# Antibody variants against an actinomycete peptidase inhibitor

The target is a family I36 peptidase inhibitor from Actinomycetes.

Target sequence: MTAGLLASGGILAGAGAAQATPRHPAAASSQPTPPSTAPSCAVGEFCLWGDENYSGTAQNYDLRTANPGDCIPLPDGFAAHSFGNRMSRDVTIYQGPDCSTEGDFTTYPGGGTYVPQAPFVVRAVKIWE

Starting antibody Fv, numbered sequentially along each chain: VH: EVQLVESGGGLVQPGGSLRLSCAASEFDIEDYFISWVRQAPGKGLEWVSVIIDLGIGKYADSVKGRFTISRDSSKNTLYLQMNSLRAEDTAVYYCAREFGSNVFAYWGQGTLVTVSS VL: DIQMTQPPSPLFASVGDRVTITCRASQSIGTSLAWYQQKPGKAPKLLIYKASTLFSGVPSRFSGSGSETEFTLTISSLQPDDFATYYCQQHRRDSGTFGQGTKVEIK

A model of the two together, with the target as the first chain:
């Protein structure tokens, strides 16, 4: 009898510190195309929406408006619940507006990922080189 | 408490290679951004590289193409492979875990790399 | 590139002195400025980030101020443990840039 031991996710608790865990759909990284319900998010942009499912007030970033490596707080009063990465760059989302890694954070790869329900309320982002 | 311990420093000739290690405890390295920061003797600090939670490395222009950051999650250990070493790479190399964006709150004690003929 | 400049080292002081260390950025960094303390043979220790926010466990005699391009670290009453080199670091972008350091030495 082969015990079907799937190792519990690679996000095994290690040394017992409180830590953010990556939350990525495993199959979401195919060719980047917007979902049919998403508002326009141009190639080369990182787009965020105030509501789930790409709804509500939008905030968009590209390399014209954002420097790689910067902690970019979202505008005051804006917190994102969905987003899409149409950049060729990795983007980290943060719960804390100061990009603290002591709160929740997760990085989404470049090459297109749309997330209709953020794993936490997003208040800041960082675009990587 | 969070601990980081570097090792693998030593004397190497220009053009040579060296691999540094950083053993972490009290947290899983795959869950955090961990950087290498170096300090030439008598000089200030210079960021070198970071590994992000995706396991992908980012690099300062001064080392891009020569240095490779990586990790082994099963050993909770970060590595810096340094190739084509130059005299200006001589420094104490620290591994550091980010606290916030580009803010380094947790440091190892460093390991010395000397690149000399 | 954002360059960080600190005044020439060393700065001589006595226990009990109020010590002020300045740091200038080559362009505005808002409040994205950190201060680190380093003693010989030791790793840097974070003191302050976001210009004025004290890191956990740092004694209250340390304080930071400033914004945009000019920043100050103040030690209100220097203690024997405070003789060290102090580095400023912009943490706004490019994974951060450090100043060259200001060494506080016993007078």
């Amino acid at each position: 009898m082969t015990a079907g031991l799937l190792a519990s996710g690679g996000i095994l608790a290690g040394a017992g510190a409180a830590q953010a865990t990556p939350r990525h759909p495993a199959a979401a990284s195919s060719q980047p195309t917007p979902p049919s319900t998403a508002p326009s998010c141009a190639v080369g942009e990182f787009c965020l929406w105030g509501d789930e499912n790409y709804s509500g007030t939008a905030q968009n970033y590209d390399l014209r408006t954002a420097n790689p490596g910067d902690c970019i707080p979202l505008p005051d009063g804006f917190a994102a619940h969905s987003f899409g990465n149409r950049m060729s760059r990795d983007v980290t989302i943060y719960q804390g507006p100061d990009c603290s890694t002591e709160g929740d954070f997760t990085t989404y790869p470049g090459g297109g990922t749309y997330v209709p329900q953020a794993p936490f309320v997003v208040r800041a982002v960082k675009i990587w080189e | 408490e969070v601990q980081l311990v570097e090792s693998g420093g030593g004397l190497v000739q220009p053009g040579g290679s060296l691999r540094l290690s950083c053993a972490a405890s009290e947290f899983d390295i795959e869950d955090y951004f961990i950087s290498w920061v170096r300090q030439a003797p008598g000089k200030g600090l210079e960021w070198v590289s970071v590994i992000i939670d995706l396991g992908i490395g980012k690099y300062a222009d001064s080392v891009k193409g020569r240095f490779t950051i990586s990790r082994d999650s099963s050993k909770n250990t970060l590595y810096l492979q340094m190739n084509s070493l130059r005299a200006e790479d001589t420094a104490v190399y620290y591994c550091a875990r980010e606290f916030g964006s580009n803010v380094f709150a947790y440091w190892g004690q460093g390991t010395l790399v000397t690149v000399s003929s | 590139d954002i360059q960080m400049t600190q005044p020439p080292s060393p700065l001589f002081a006595s226990v009990g002195d109020r010590v002020t260390i300045t740091c200038r950025a080559s362009q505005s960094i808002g409040t994205s400025l950190a201060w680190y303390q380093q003693k010989p043979g030791k790793a840097p220790k974070l003191l302050i980030y976001k210009a004025s926010t004290l890191f956990s466990g740092v004694p209250s005699r340390f304080s930071g101020s400033g914004s945009e391009t000019e920043f100050t670290l103040t030690i209100s009453s220097l203690q024997p443990d405070d003789f060290a080199t102090y580095y400023c670091q912009q943490h706004r972008r490019d994974s951060g840039t450090f100043g060259q350091g200001t060494k506080v030495e016993i007078k």

All structures and binding effects here are model predictions, and experiments might show something different.

## The heavy-chain loops

What happens when VH Phe27Met, Tyr32Ile, Phe33Val and Tyr106Arg are made together in the starting design?

Predicted binding is much weaker, and the variant has no reliable placement on the target. VH Phe33, in CDR-H1, originally rests against target Thr92, Phe105 and Trp128, while the other mutated residues make marginal contact at most. Valine may be too short to cover that largely aromatic patch, though the blame cannot be assigned to one mutation. The starting sequence remains the working design.

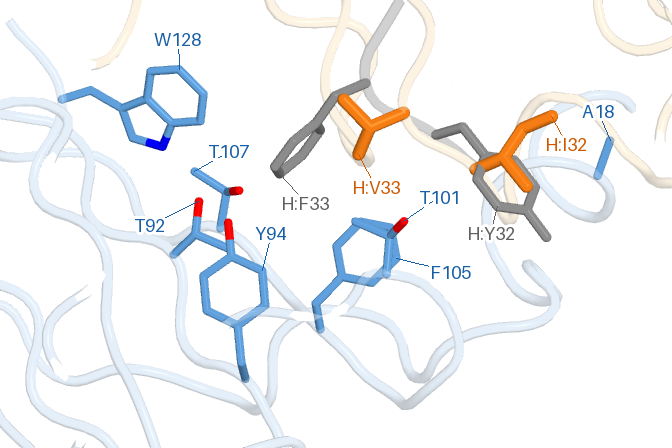
VH Phe33Val and Tyr32Ile are shown near target Thr92, Thr101, Phe105 and Trp128, with old side chains in gray, new ones in orange and target residues in blue. Each close-up shows one of several predicted models, with close polar atoms joined by dashes; the description keeps to bonds found in a majority of the models.

What does VH Asp53Ile do in CDR-H2?

This mutation is predicted to weaken binding greatly, leaving no dependable model of the complex. VH Asp53 lies against target Thr107, on a strand, and hydrogen-bonds to its side chain and backbone. Isoleucine has no polar side-chain atoms, so it probably leaves those groups without a partner. The aspartate stays.

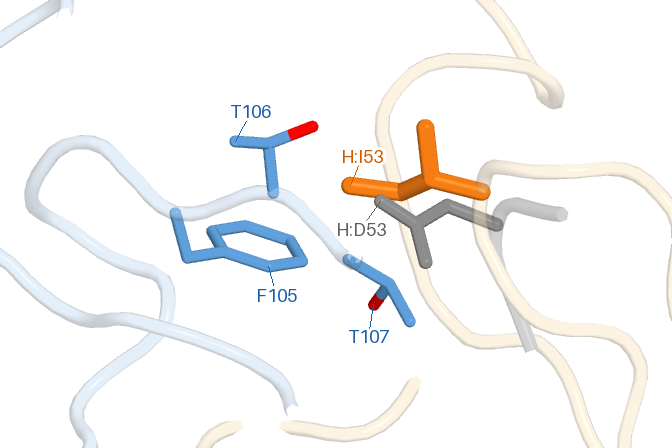
VH Asp53Ile is shown beside target Phe105, Thr106 and Thr107.

How does VH Phe27Tyr fare in CDR-H1?

Predicted binding is essentially unchanged. Neither ring makes lasting contact with the target, so the added hydroxyl appears to have little to do. Elsewhere, VL Arg93 stops packing against target Asp70, at no evident cost. The mutation is not carried forward.

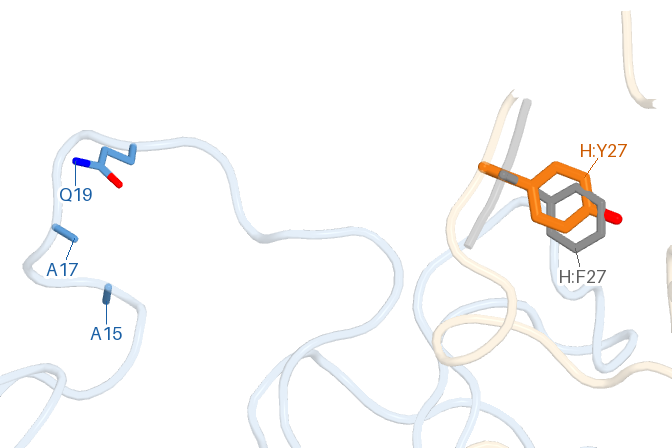
VH Phe27Tyr is shown with target Ala15, Ala17 and Gln19.

What comes of combining VH Asp31Lys, Asp53Pro, Lys58Arg and Phe99Tyr?

The combination is predicted to be very harmful, and how it would sit on the target is uncertain. In the working design, VH Asp31 only grazes the target, VH Lys58 forms a salt bridge with target Asp90, and VH Phe99 lies along target Thr101 and Glu102. Arginine and tyrosine are conservative replacements, but proline removes the carboxylate that engages target Thr107 and constrains the loop. That makes VH Asp53Pro a plausible, unproven cause, and the variant is dropped.

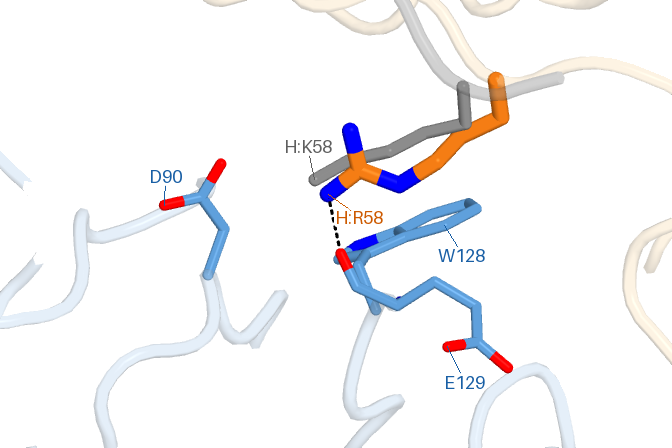
VH Lys58Arg is shown with target Asp90, Trp128 and Glu129.

## Around target Thr101 and Trp128

What is the effect of VH Phe99Ile in CDR-H3?

Predicted binding is stronger, and this variant becomes the working design. Like phenylalanine, isoleucine packs against target Glu102 while its backbone hydrogen-bonds to target Thr101. Elsewhere, VL Arg93 gains a salt bridge with target Asp70, and VH Asn102 loses a hydrogen bond to target Lys126. The smaller, branched side chain may fit this loop more comfortably, but the unchanged local contacts do not explain the gain.

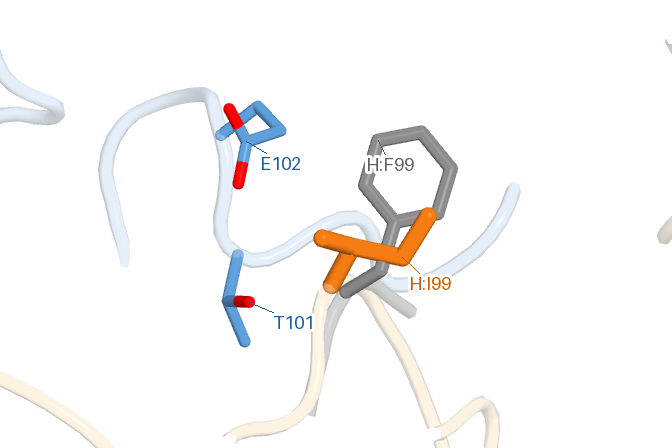
VH Phe99Ile is shown against target Thr101 and Glu102.

How does the working design respond to VH Lys58Tyr?

The mutation is predicted to weaken binding. VH Lys58 pairs with target Asp90, lies against target Trp128 and hydrogen-bonds to the backbone of target Glu129. Tyrosine packs on both Trp128 and Glu129, but it gives up the backbone bond and offers Asp90 a neutral hydrogen bond in place of the salt bridge. Losing a positive charge in this acidic corner probably outweighs the added packing, so lysine is retained.

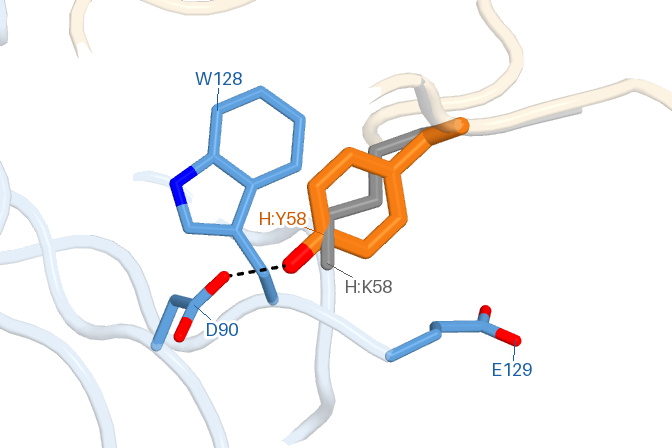
VH Lys58Tyr is shown among target Asp90, Trp128 and Glu129.

And what about VH Phe33Leu?

Here predicted binding is weaker. Leucine still touches target Phe105 and Trp128 but no longer reaches target Thr92. VH Asp53 picks up packing against target Phe105, apparently without making up the difference. A broad, flat ring seems to cover this patch better than a smaller aliphatic group, and phenylalanine is kept.

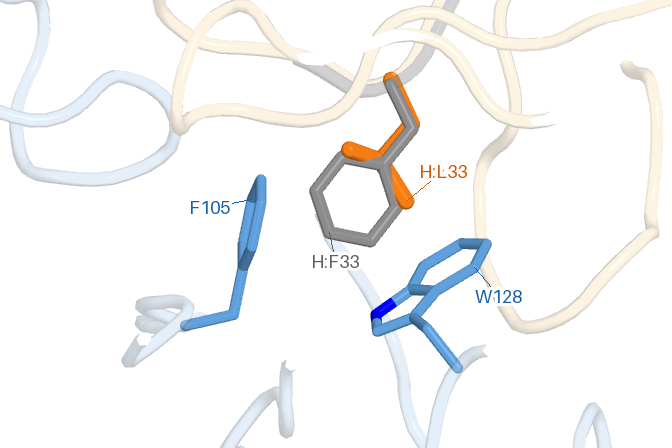
VH Phe33Leu is shown with target Phe105 and Trp128, with the old binder laid onto the new pose.

What follows from VH Ile56Leu in CDR-H2?

This swap is predicted to be harmful and is not adopted. Both residues only brush target Asp90, so the contacts offer no explanation. Moving the side-chain branch might alter the shape of the loop.

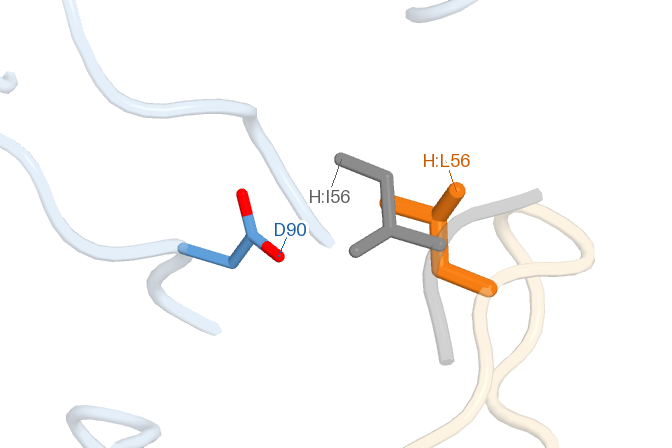
VH Ile56Leu is shown near target Asp90.

What does VH Arg97Pro do at the base of CDR-H3?

It is predicted to weaken binding sharply, and the antibody shifts on the target. The arginine's salt bridge with target Glu102 disappears, and proline makes no stable contact in its place. VH Ile99 also loses its backbone-to-backbone bond with target Thr101 and its packing on Glu102, while VH Leu54 leaves target Asp90. Both the lost charge and proline's restricted backbone could contribute. Arginine remains in the working design.

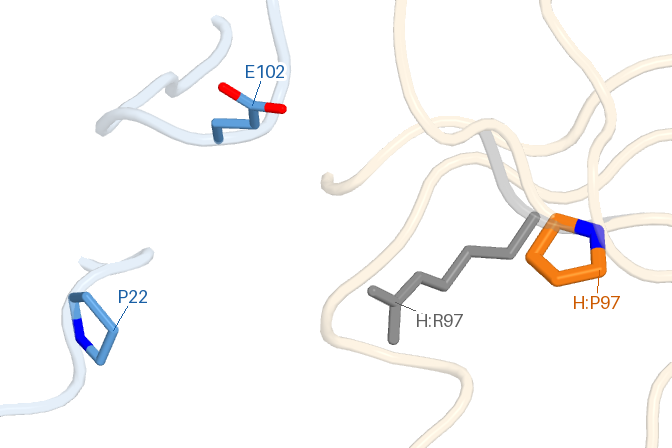
VH Arg97Pro is shown with target Pro22 and Glu102.

## The Thr107 strand and neighboring loops

How do VH Tyr32Gln and Phe33Tyr fare together with VL Arg92Tyr and Arg93Asn?

Predicted binding falls a long way. VL Asn93 touches target Gly69 but lacks the arginine's salt bridge with target Asp70. VL Tyr92 hydrogen-bonds to Asp70 and, like the arginine before it, to the backbone of target Cys71. VH Tyr33 keeps the contacts with target Phe105 and Trp128 but trades Thr92 for Thr101, and VH Gln32 stays peripheral.

Some packing by CDR-H2 is lost too. Removing positive charge beside target Asp70 is a reasonable suspect, although this variant does not isolate it. None of the mutations is kept.

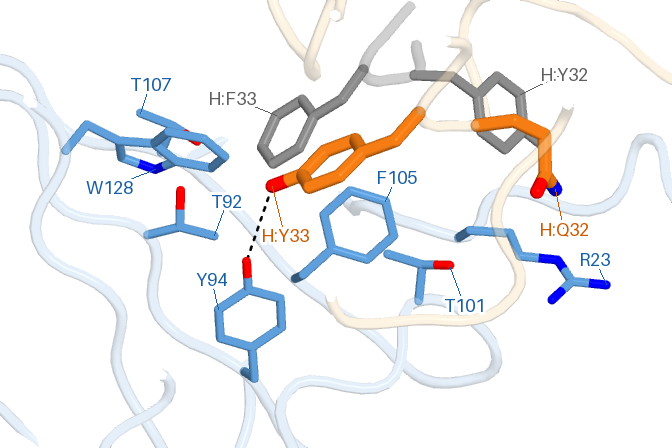
VH Phe33Tyr and Tyr32Gln are shown with target Arg23, Thr92, Thr101, Phe105 and Trp128.

What happens with VH Asp31Asn, Asp53Ser, Ile99Phe and Ser101Asn?

Together they are predicted to weaken binding. VH Ser53 still hydrogen-bonds to the side chain of target Thr107 but misses its backbone, and neighboring VH Leu54 loses its packing on target Asp90, Thr107 and Pro109. VH Phe99 reverses the earlier helpful mutation and lacks the backbone-to-backbone bond with target Thr101.

VH Asn31 gains contact with target His24, while VH Asn101 exchanges a backbone bond with target Cys99 for packing and a hydrogen bond to target Lys126. The losses seem to outweigh these additions, and the working design stands.

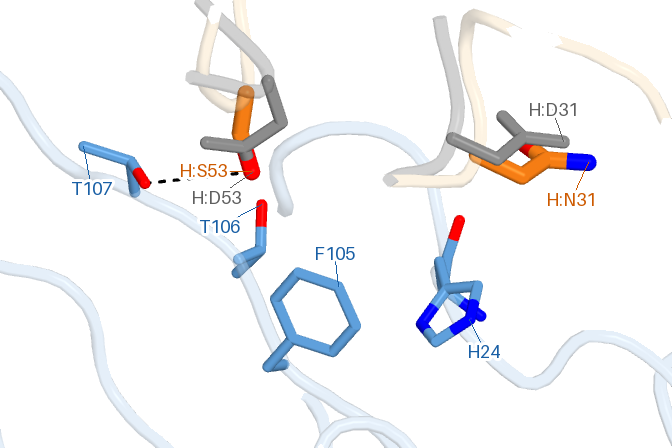
VH Asp53Ser and Asp31Asn are shown with target His24, Phe105, Thr106 and Thr107.

What is the result of VH Leu54Tyr?

Predicted binding is far weaker. Leucine nestles against target Asp90, Thr107 and Pro109, whereas tyrosine only skims target Thr106, Thr107 and Pro109. The longer, rigid ring probably cannot settle into the space that leucine fills, so the mutation is rejected.

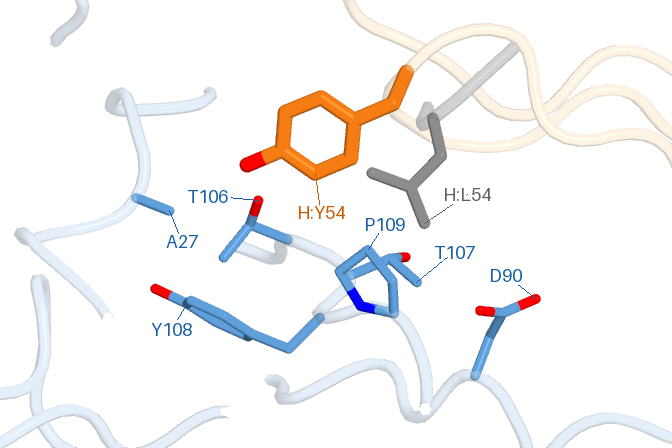
VH Leu54Tyr is shown with target Asp90, Thr106, Thr107 and Pro109.

How does a variant with VH Tyr32Asn, Leu54Phe, Arg97Lys and Ser101Arg behave?

It is predicted to bind much more weakly, with no trustworthy arrangement of the complex. VH position 54 again receives a ring, which may repeat tyrosine's poor fit. VH Lys97 keeps the charge but has less reach toward target Glu102, and VH Arg101 adds bulk where serine's backbone meets target Cys99. These are only possible causes, and the variant is set aside.

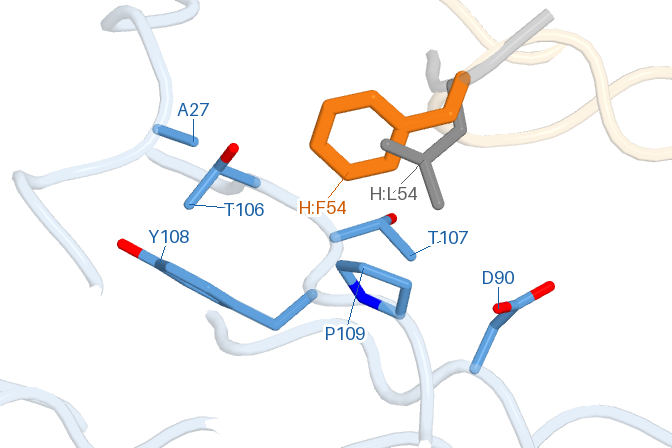
VH Leu54Phe is shown near target Asp90, Thr107 and Pro109, with the variant laid onto the earlier design's pose.

## The acidic loops and their surroundings

What comes of VH Tyr32Lys, Lys58Tyr and Ser101Asn combined with VL Asp94Ser?

The set is predicted to strengthen binding, and all four mutations enter the working design. Where tyrosine made only glancing contact, VH Lys32 forms a salt bridge with target Glu102 and a hydrogen bond to the backbone of target Thr101. VL Ser94 removes a negative charge that sat close to target Glu129. VH Asn101 preserves the backbone bond with target Cys99, and VH Tyr58 again hydrogen-bonds to target Asp90 and packs on Trp128 and Glu129.

Better charge matching at VH 32 and VL 94 is a plausible explanation, but neither mutation is tested alone. VH Lys58Tyr is predicted to be harmful by itself, so it may be a cost that the others cover, or it may behave differently in their company.

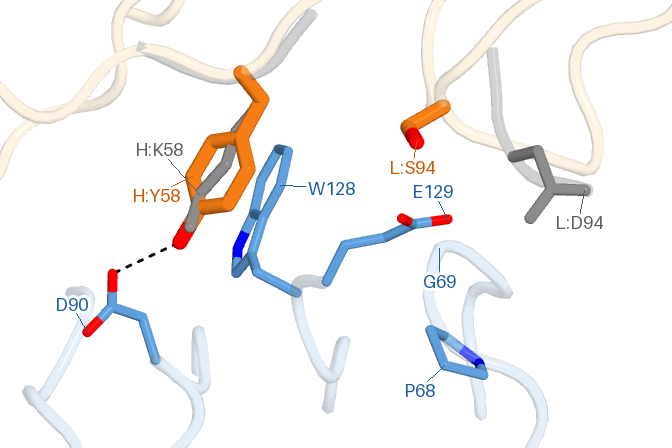
VH Lys58Tyr and VL Asp94Ser are shown with target Gly69, Asp90, Trp128 and Glu129.

What do VH Asp53Tyr, Ile99Thr and Gly100Gln do alongside VL Arg92His?

Predicted binding drops steeply, and no convincing complex emerges. Each mutation alters an engaged residue: VH Asp53 bonds to target Thr107, the backbones of VH Ile99 and Gly100 bond to target Thr101, and VL Arg92 now forms a salt bridge with target Asp70. Added bulk at VH 53 or 100 could crowd the interface, and histidine is usually uncharged. With these effects entangled, the cause is unclear, and nothing is carried forward.

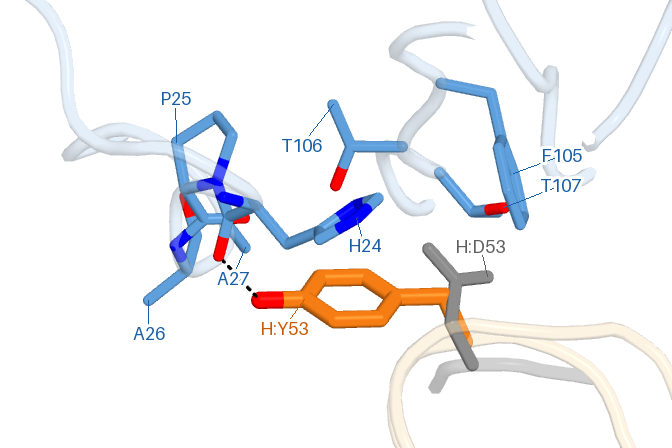
VH Asp53Tyr is shown with target His24, Phe105, Thr106 and Thr107.

How do VH Asn102Ser and Tyr106Asn fare with VL Arg92Gln and Arg93Glu?

This variant is predicted to be harmful. The VH mutations remove only faint contacts with target Lys126 and Glu102. In CDR-L3, however, the arginines' salt bridges with target Asp70 vanish: VL Gln92 hardly touches it, and VL Glu93 brings a like charge close. The electrostatic change is the likelier cause, and the working design is unchanged.

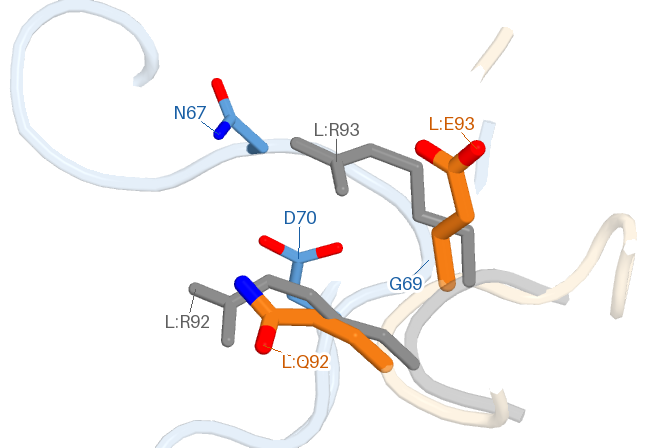
VL Arg92Gln and Arg93Glu are shown with target Asn67, Gly69 and Asp70.

What is the effect of VH Tyr58Trp?

Tryptophan is predicted to weaken binding greatly and is not adopted. It still packs on target Trp128 and Glu129, but tyrosine's hydrogen bond to target Asp90 is gone. Together with the earlier comparison of lysine and tyrosine, this suggests that a well-placed partner for Asp90 matters more than ring size.

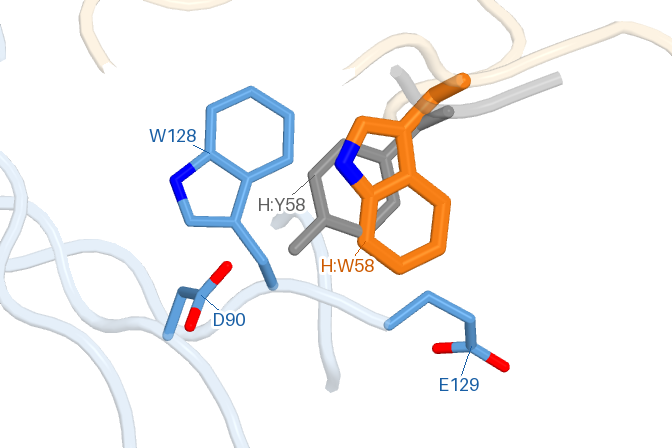
VH Tyr58Trp is shown with target Asp90, Trp128 and Glu129.

## What this target wants from a binder

The best design carries VH Tyr32Lys, Lys58Tyr, Phe99Ile and Ser101Asn with VL Asp94Ser. Its interface is modelled with confidence, and its predicted binding is much stronger than that of the starting design.

Its sequence is: VH: EVQLVESGGGLVQPGGSLRLSCAASEFDIEDKFISWVRQAPGKGLEWVSVIIDLGIGYYADSVKGRFTISRDSSKNTLYLQMNSLRAEDTAVYYCAREIGNNVFAYWGQGTLVTVSS VL: DIQMTQPPSPLFASVGDRVTITCRASQSIGTSLAWYQQKPGKAPKLLIYKASTLFSGVPSRFSGSGSETEFTLTISSLQPDDFATYYCQQHRRSSGTFGQGTKVEIK

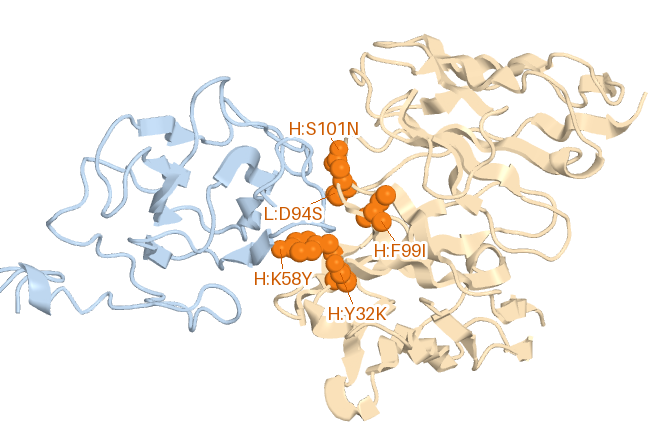
The whole final complex is shown with the target in pale blue, the binder in pale orange and the side chains that differ from the start as orange spheres.

The predictions favor positive charge facing the target's acidic loops. VH Arg97 and Lys32 meet target Glu102, VL Arg92 and Arg93 meet target Asp70, and VL Lys50 meets target Asp98, although that last pairing is never varied. Target Asp90 appears to need a polar partner at VH 58, with lysine preferred to tyrosine when that position alone changes.

They also favor closely fitted side chains: phenylalanine at VH 33 against target Phe105 and Trp128, aspartate at VH 53 to hydrogen-bond with target Thr107, and leucine at VH 54 beside target Pro109. Isoleucine suits VH 99, within a stretch of CDR-H3 whose backbone bonds to target residues Cys99 through Thr101.

The predictions argue against a hydrophobic residue at VH 53, a ring at VH 54, a smaller side chain at VH 33, leucine at VH 56, tryptophan at VH 58 and proline at VH 97. More tentatively, since the evidence comes from combined mutations, they favor keeping acidic side chains away from target Asp70 and Glu129.